User: The target is a SnoaL-like domain-containing protein from Nocardiaceae.

Target sequence: MDEYASISQFISRAVYGMDHQRADIVLEAWAEDGHFTFNLDGAELRRAEGRETIVGRLSAGWAKPIGTSRHIVTNLWVEEVDDVSAVAVYYLTLASGRAQPPAIRATGCYRDRLVRHGETWRWQERTLELDGPL

Starting binder: HKSDYEKYREEFEEAAKEIEEAKDEEEFLKALRKALNAYRGLKGLDDEVLIEAIFALIYSEGFDKEDVKNFVNVLRKSLNQ

The two are predicted to dock like this:
Amino acid sequence: MDEYASISQFISRAVYGMDHQRADIVLEAWAEDGHFTFNLDGAELRRAEGRETIVGRLSAGWAKPIGTSRHIVTNLWVEEVDDVSAVAVYYLTLASGRAQPPAIRATGCYRDRLVRHGETWRWQERTLELDGPL
Amino acid sequence: HKSDYEKYREEFEEAAKEIEEAKDEEEFLKALRKALNAYRGLKGLDDEVLIEAIFALIYSEGFDKEDVKNFVNVLRKSLNQ
């Protein structure tokens, strides 16, 4: 599997895990010391440090009655790749299937630093640049 | 004579303070809804879209209470522009 395909497969499976409440998949996707930054209007909203914190916050939200979310990820391109790591950039369209009709709730841009793990990848860093809903 | 803008602006600042002072999740979410409603009034946005989008982000991306406070501060800064 070429590098683009393996990275695309990794990201697609990982966001599937988020949307389907698969903690096993999401834990597998994060490096133990990974971190996740959320930005809006160029300002850092917050930085989550470590896999346990990142997945703990995500899974805490699964009990809430917001319904089925979909992380629709598109326009993936690989900015850097070498024998150890890669940088991937792609768009987020966050949708809700509970709305009638289904509705887009947010858009943004991910920039991920991935590290190789066996024949797949792990998130070492993720930055989400949110476009709104401003 | 307060304008609608001034009323929403005061409501937003009051709600932002209530977010900082909230003692439990119920008070926090109530104050957050108040802040978002005031912000919606100031920007002329659809109430359903704004509120639903923020709660979707909170629960889908794992925002905690501090992340939400920072988000409200970003909104505050945009009103001063």

Advisor: None of these binders has been made or tested, so every structure and outcome here is a prediction.

User: The first step makes two binder replacements, E25D in helix 2 and D67R in helix 4. What happens?

Advisor: The starting binder has no reliable pose, so neither old residue has known contacts. The variant ranks lower. It also lacks a reliable pose, leaving the drop unexplained, and the starting design remains the baseline.

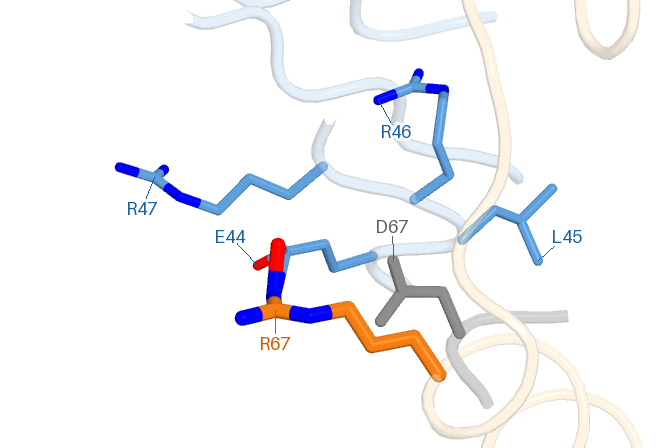
D67R near target E44, L45, R46 and R47, with the old binder laid onto the new pose, the old side chain gray, the new one orange and target residues blue. Each close-up shows one of several predicted models, with close polar atoms joined by dashes; the discussion ignores those that don't recur across predictions.

User: What about F71W and L75I, both in helix 4?

Advisor: Neither original has contacts to go on, and the pair ranks lower. A larger ring and a differently branched side chain still leave the binder's placement uncertain.

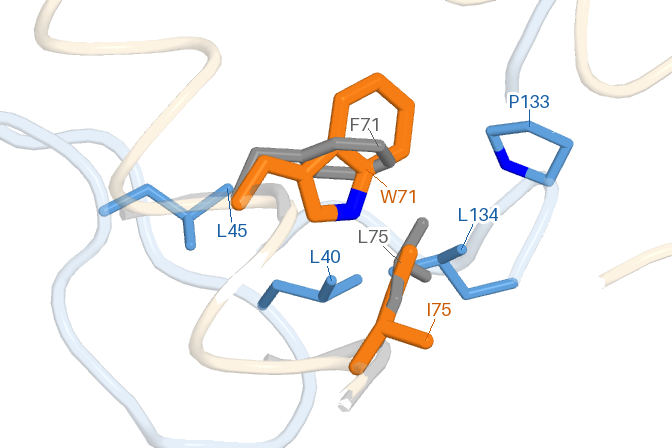
F71W and L75I with target L40, L45, P133 and L134.

User: And Y39M in helix 2 with G62P in the loop after helix 3?

Advisor: Again the old contacts are unknown. This ranks lower too, with no dependable pose. Proline might constrain the loop, but no contact confirms that.

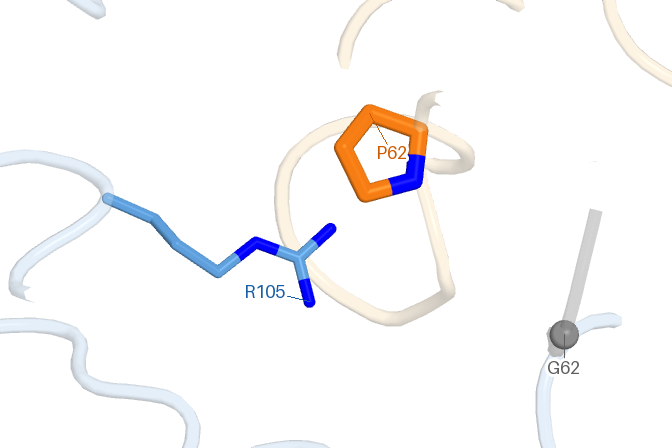
G62P near target R105, with the old binder laid onto the new pose.

User: How do E52D in helix 3 and D67W fare?

Advisor: With no established partners for either old residue, the result is a lower rank. The pose stays unresolved and offers no explanation.

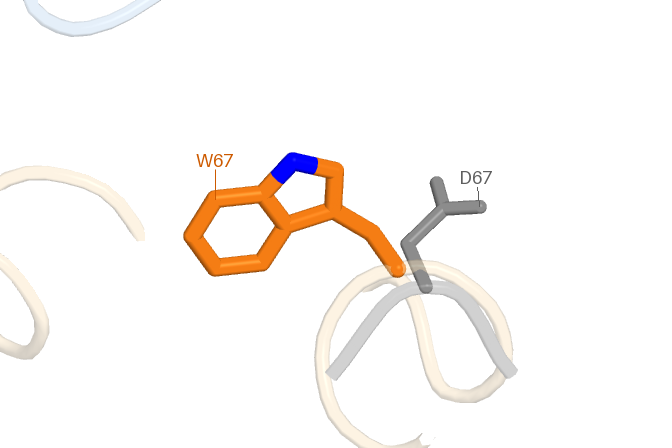
D67W, with the old binder laid onto the new pose and no target residue close enough to draw.

User: Suppose E52D comes with K77R, in helix 4.

Advisor: Neither old residue has a defined contact. The design ranks higher and becomes the baseline. A pose now emerges: binder D52 rests against target R105 and forms a salt bridge with it, while binder R77 hydrogen-bonds to the backbone of target D41. These may anchor two separate helices, though neither replacement can take the credit alone.

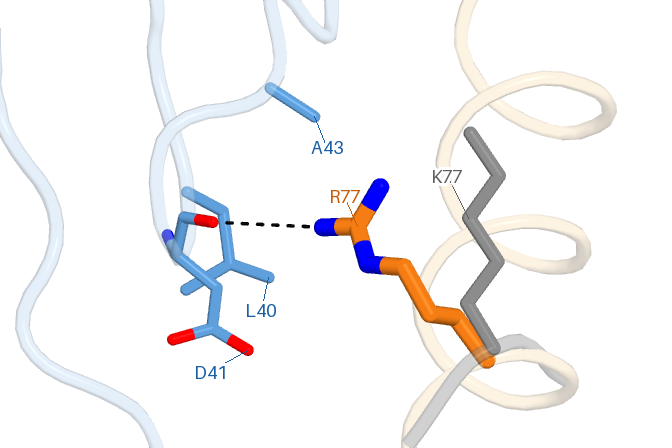
K77R with target L40, D41 and A43.

User: Next are A53N in helix 3 and D64P in the loop.

Advisor: Binder A53 lies against target R105, and binder D64 makes a salt bridge with target R57. The variant ranks far lower and has no reliable pose. Proline removes that charge pairing and restricts the backbone, a plausible cause, but this step cannot separate the two replacements.

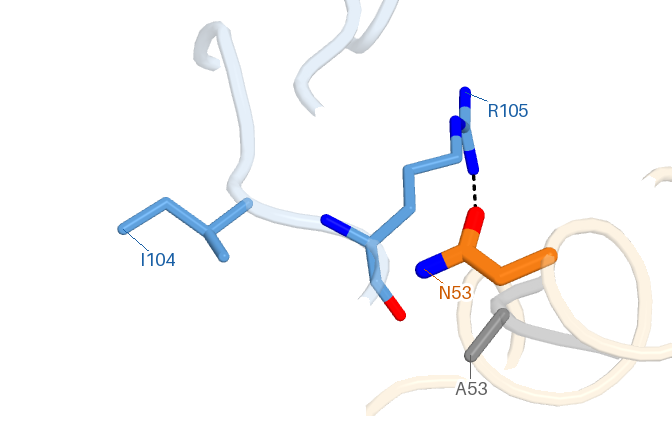
A53N with target I104 and R105.

User: What does E25D do alongside I54V, in helix 3?

Advisor: Binder E25 has no lasting target contact, while I54 sits against target P133. Together they rank far lower, and the placement becomes uncertain. Valine is one carbon smaller and may cover the proline ring less well.

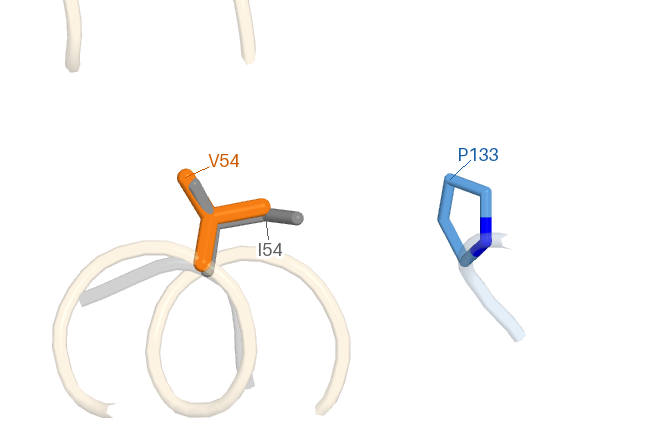
I54V with target P133.

User: And A53E with N70F, in helix 4?

Advisor: Binder A53 touches target R105. Binder N70 leans on target L45 and hydrogen-bonds to its backbone. The rank falls far below the baseline, with no trustworthy pose. Phenylalanine cannot make that hydrogen bond, and glutamate may be too long for its spot, so either could be responsible.

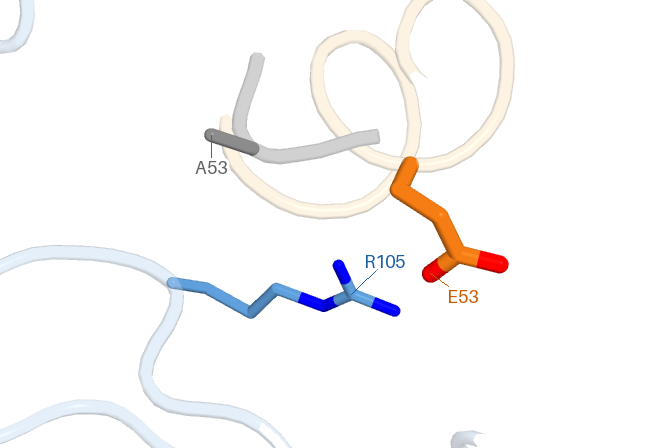
A53E near target R105, with the variant laid onto the earlier design's pose.

User: What about S60A in helix 3 and V74I in helix 4?

Advisor: Binder S60 contacts target L94, and V74 contacts target L40 and L134. This pair ranks higher, and both carry forward. A60 keeps the L94 contact, while I74 meets target L40, A43 and L45 and leaves L134. Dropping a hydroxyl beside a leucine and extending a hydrophobic side chain toward the target's strands could both help, and alanine also favors a helix.

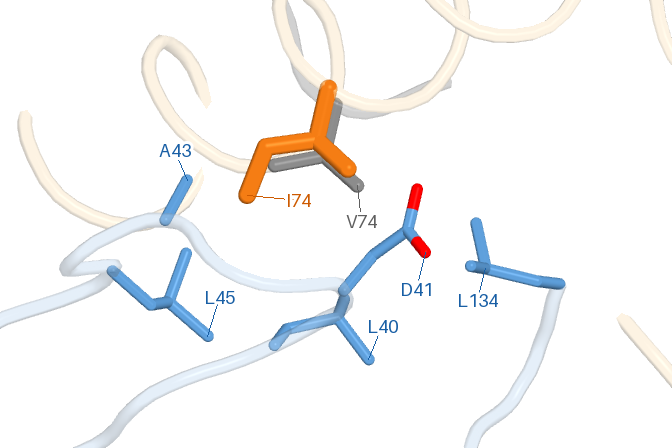
V74I with target L40, D41, A43, L45 and L134.

User: Now E25D and A53N together?

Advisor: Binder E25 still has no persistent target partner, and A53 now touches both target R105 and P133. The design ranks far higher and is the new baseline. N53 keeps both contacts and adds a hydrogen bond to R105, whereas D25 stays off the interface. That bond is the likelier reason, although A53N is not isolated. Its earlier poor showing may reflect D64P or the older baseline.

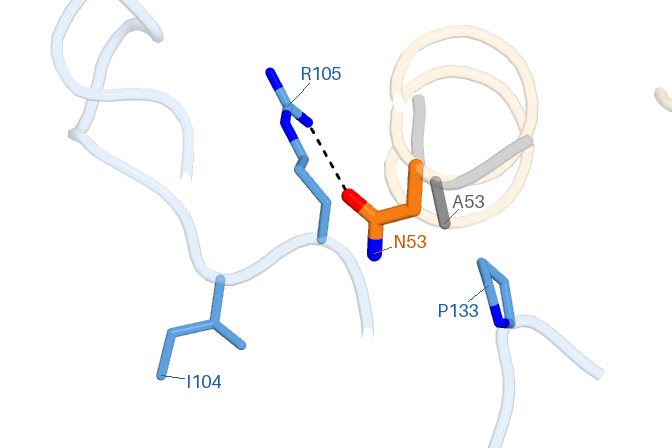
A53N with target I104, R105 and P133.

User: How does I54V do with F71L?

Advisor: Binder I54 rests on target P133, and binder F71 spans target L40 and L45. The variant ranks lower. V54 only grazes target L134, and L71 keeps L45 alone. Binder Y39 also loses target L134, and binder L50 loses P133. The smaller side chains probably underfill this hydrophobic surface.

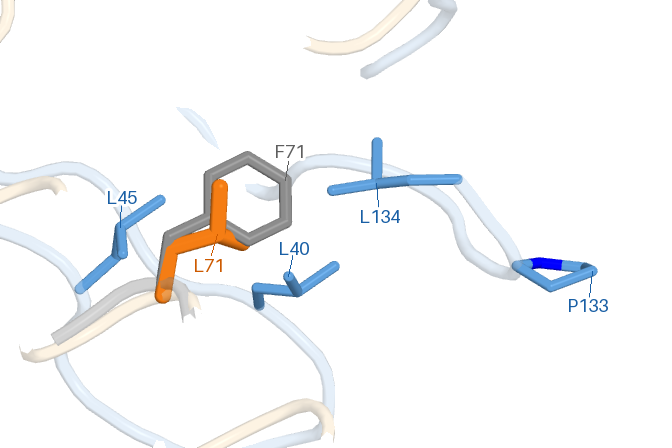
F71L with target L40, L45, P133 and L134.

User: And E14K in helix 1 with L75M?

Advisor: Binder E14 has no regular contact with the target, and L75 lies against target L134. The rank is essentially unchanged, so the baseline stays. K14 remains off the interface and M75 merely brushes L134, but binder L57 gains target P133 and binder I74 gains L134. Those neighbors may make up for the lighter contact.

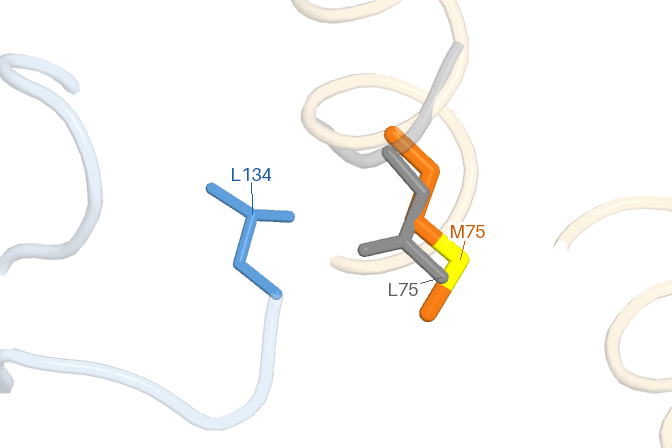
L75M with target L134.

User: What follows from L29D in helix 2 and S78M in helix 4?

Advisor: Binder L29 makes no steady target contact, and S78 just skims target D41 and L134. This ranks far lower. M78 settles against D41 and D29 finds no stable partner, while binder Y39 loses target L134 and binder N70 no longer leans on target L45. Aspartate is a poor helix former, and a charge in place of leucine may disturb the binder's own fold. The bulkier methionine could also contribute.

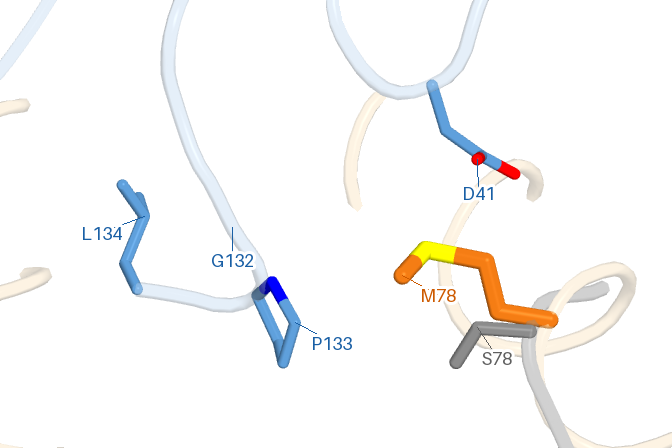
S78M with target D41, G132, P133 and L134.

User: What if L29D is paired with I54V?

Advisor: Binder L29 is off the interface and I54 covers target P133. Again the design ranks far lower. D29 has no steady partner and V54 shifts to target L134. Binder F71 also gains L134, and binder D25 forms a salt bridge with target K64. However, binder Y39, L50 and N70 lose their packing against target L134, P133 and L45, respectively. Both L29D variants lose the same Y39 and N70 contacts, suggesting that position 29 supports the interface indirectly.

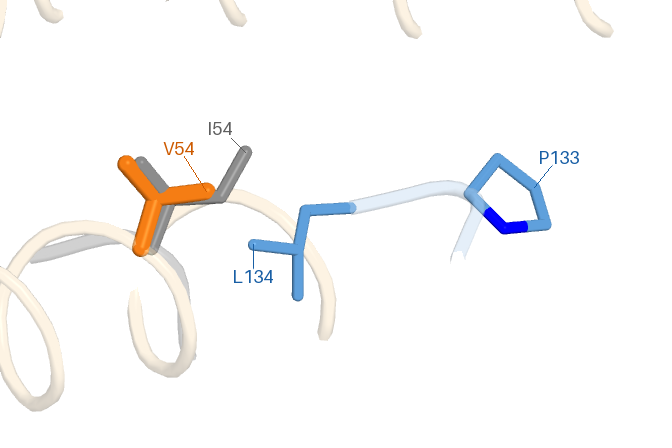
I54V with target P133 and L134.

User: How about F63W in the loop together with F71W?

Advisor: Binder F63 nestles against target F38, L45 and R46, and binder F71 against target L40 and L45. The two tryptophans rank far lower. W63 touches target L45 and L130, giving up F38 and R46. W71 keeps L45, trades L40 for target P133 and hydrogen-bonds to that proline's backbone. Binder L57 gains target L94, A106 and P133. The larger rings seem to rearrange the fit, and the new contacts apparently do not repay the lost ones.

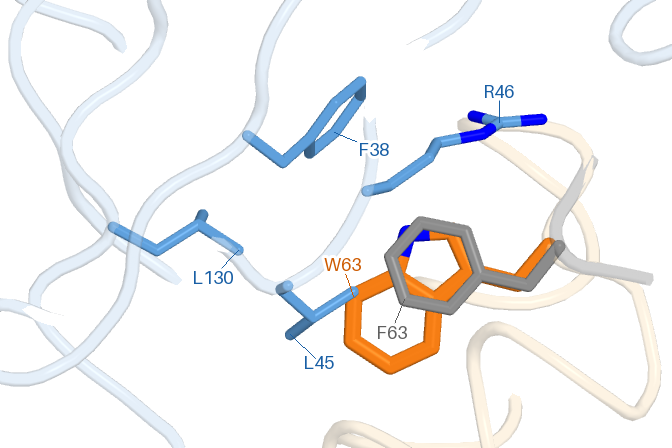
F63W with target F38, L45, R46 and L130.

User: And E61M in helix 3 with F63L?

Advisor: Binder E61 lies against target F38 and H71, hydrogen-bonds to H71 and makes a backbone hydrogen bond with target R46. Binder F63 touches F38, L45 and R46. A far lower rank results. M61 retains F38 and the backbone bond but loses H71, and L63 loses L45. Binder N53 also comes away from target P133, and binder F71 from L45. Losing both a polar anchor and an aromatic ring probably loosens this region.

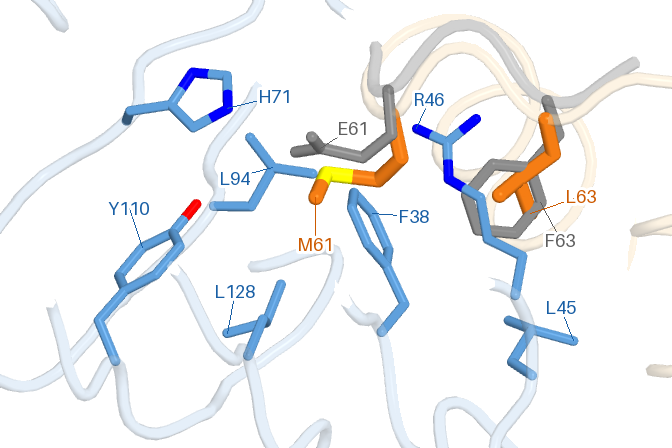
E61M and F63L with target F38, L45, R46, H71 and L94.

User: What do N53H and G62E do?

Advisor: Binder N53 hydrogen-bonds to target R105 and touches both it and P133, while binder G62 makes a backbone hydrogen bond with target R46. The variant ranks far lower, with no dependable pose. Histidine may be too bulky, or the loop may need glycine's flexibility, but no contacts are available to decide.

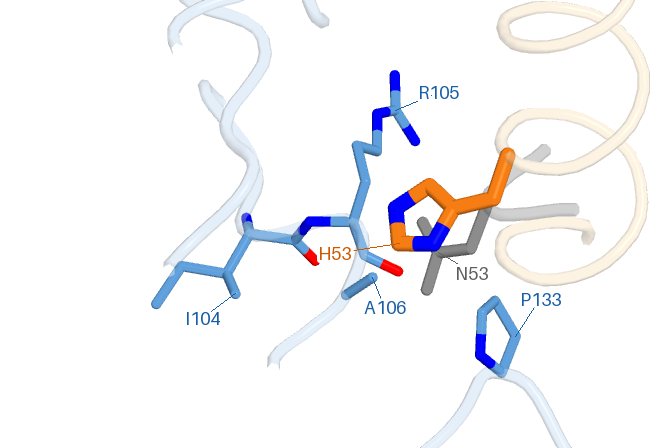
N53H with target I104, R105, A106 and P133, with the variant laid onto the earlier design's pose.

User: And N53D with L75M?

Advisor: Binder N53 holds target R105 and P133, and L75 touches target L134. The pair ranks far lower and loses its reliable pose. L75M was tolerated alongside E14K, so suspicion falls on N53D. Aspartate is nearly the same size as asparagine, which suggests that the neutral amide matters.

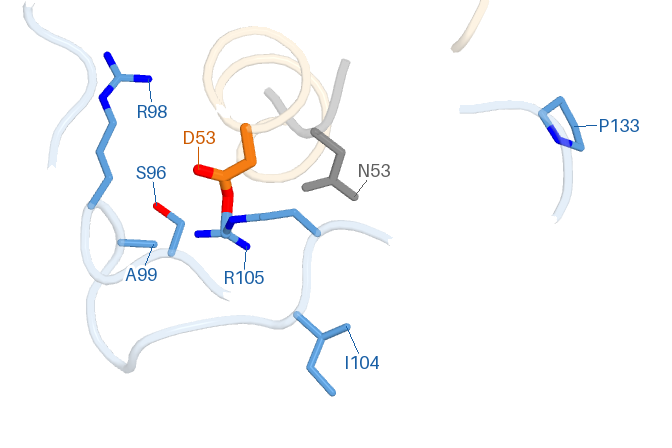
N53D with target S96, R98, I104, R105 and P133.

User: What about N53E with F71M?

Advisor: Binder N53 has its R105 hydrogen bond and P133 contact, and binder F71 covers target L40 and L45. This design ranks far lower. E53 rests on R105 and forms a salt bridge with it but leaves P133, and M71 exchanges L40 for target L134. Binder I54 loses P133 as well, and binder A60 loses target L94. The salt bridge seems to come at the expense of helix 3's packing, though F71M may share the blame.

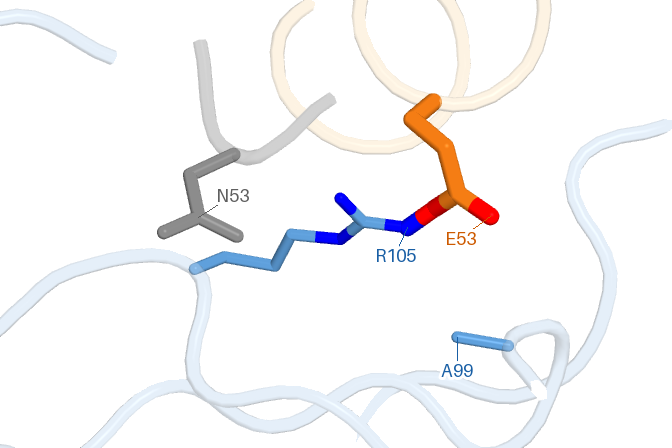
N53E with target A99 and R105, with the old binder laid onto the new pose.

User: Which design comes out best overall?

Advisor: The baseline carrying E25D, E52D, A53N, S60A, V74I and K77R. It ranks far higher than the start and has a confidently predicted interface, although the contacts first seen for binder D52 and R77 are no longer part of it.

Its sequence is: HKSDYEKYREEFEEAAKEIEEAKDDEEFLKALRKALNAYRGLKGLDDEVLIDNIFALIYAEGFDKEDVKNFVNILRRSLNQ

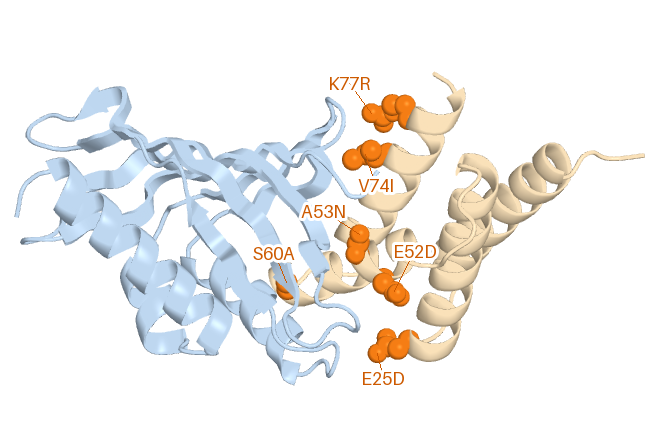
The whole final complex, with the target pale blue, the binder pale orange and side chains that differ from the start as orange spheres.

User: So what does this target want from a binder?

Advisor: The predictions favor closely fitted hydrophobic side chains on two patches. On the target's strands, binder F63, F71 and I74 cover F38, L40, A43 and L45, with small A60 against target L94. At the target's C-terminus, binder L50 and I54 cover P133, while Y39 and L75 cover L134. Binder Y59 adds contact with target K64 and I66.

The favored polar groups are specific. Neutral binder N53 bonds to target R105, E61 to target H71 and N70 to the backbone of target L45. Binder E61 and G62 make backbone bonds with target R46. Acidic side chains suit binder D64, which pairs with target R57, and D67, which pairs with both R46 and R57.

The predictions disfavor an acid or histidine at binder position 53, valine at 54, swapping either phenylalanine at 63 or 71, proline at 64 and aspartate at 29. Every replacement came with another, so these are patterns rather than isolated effects. Across them, a new salt bridge or hydrogen bond does not appear to make up for lost hydrophobic packing.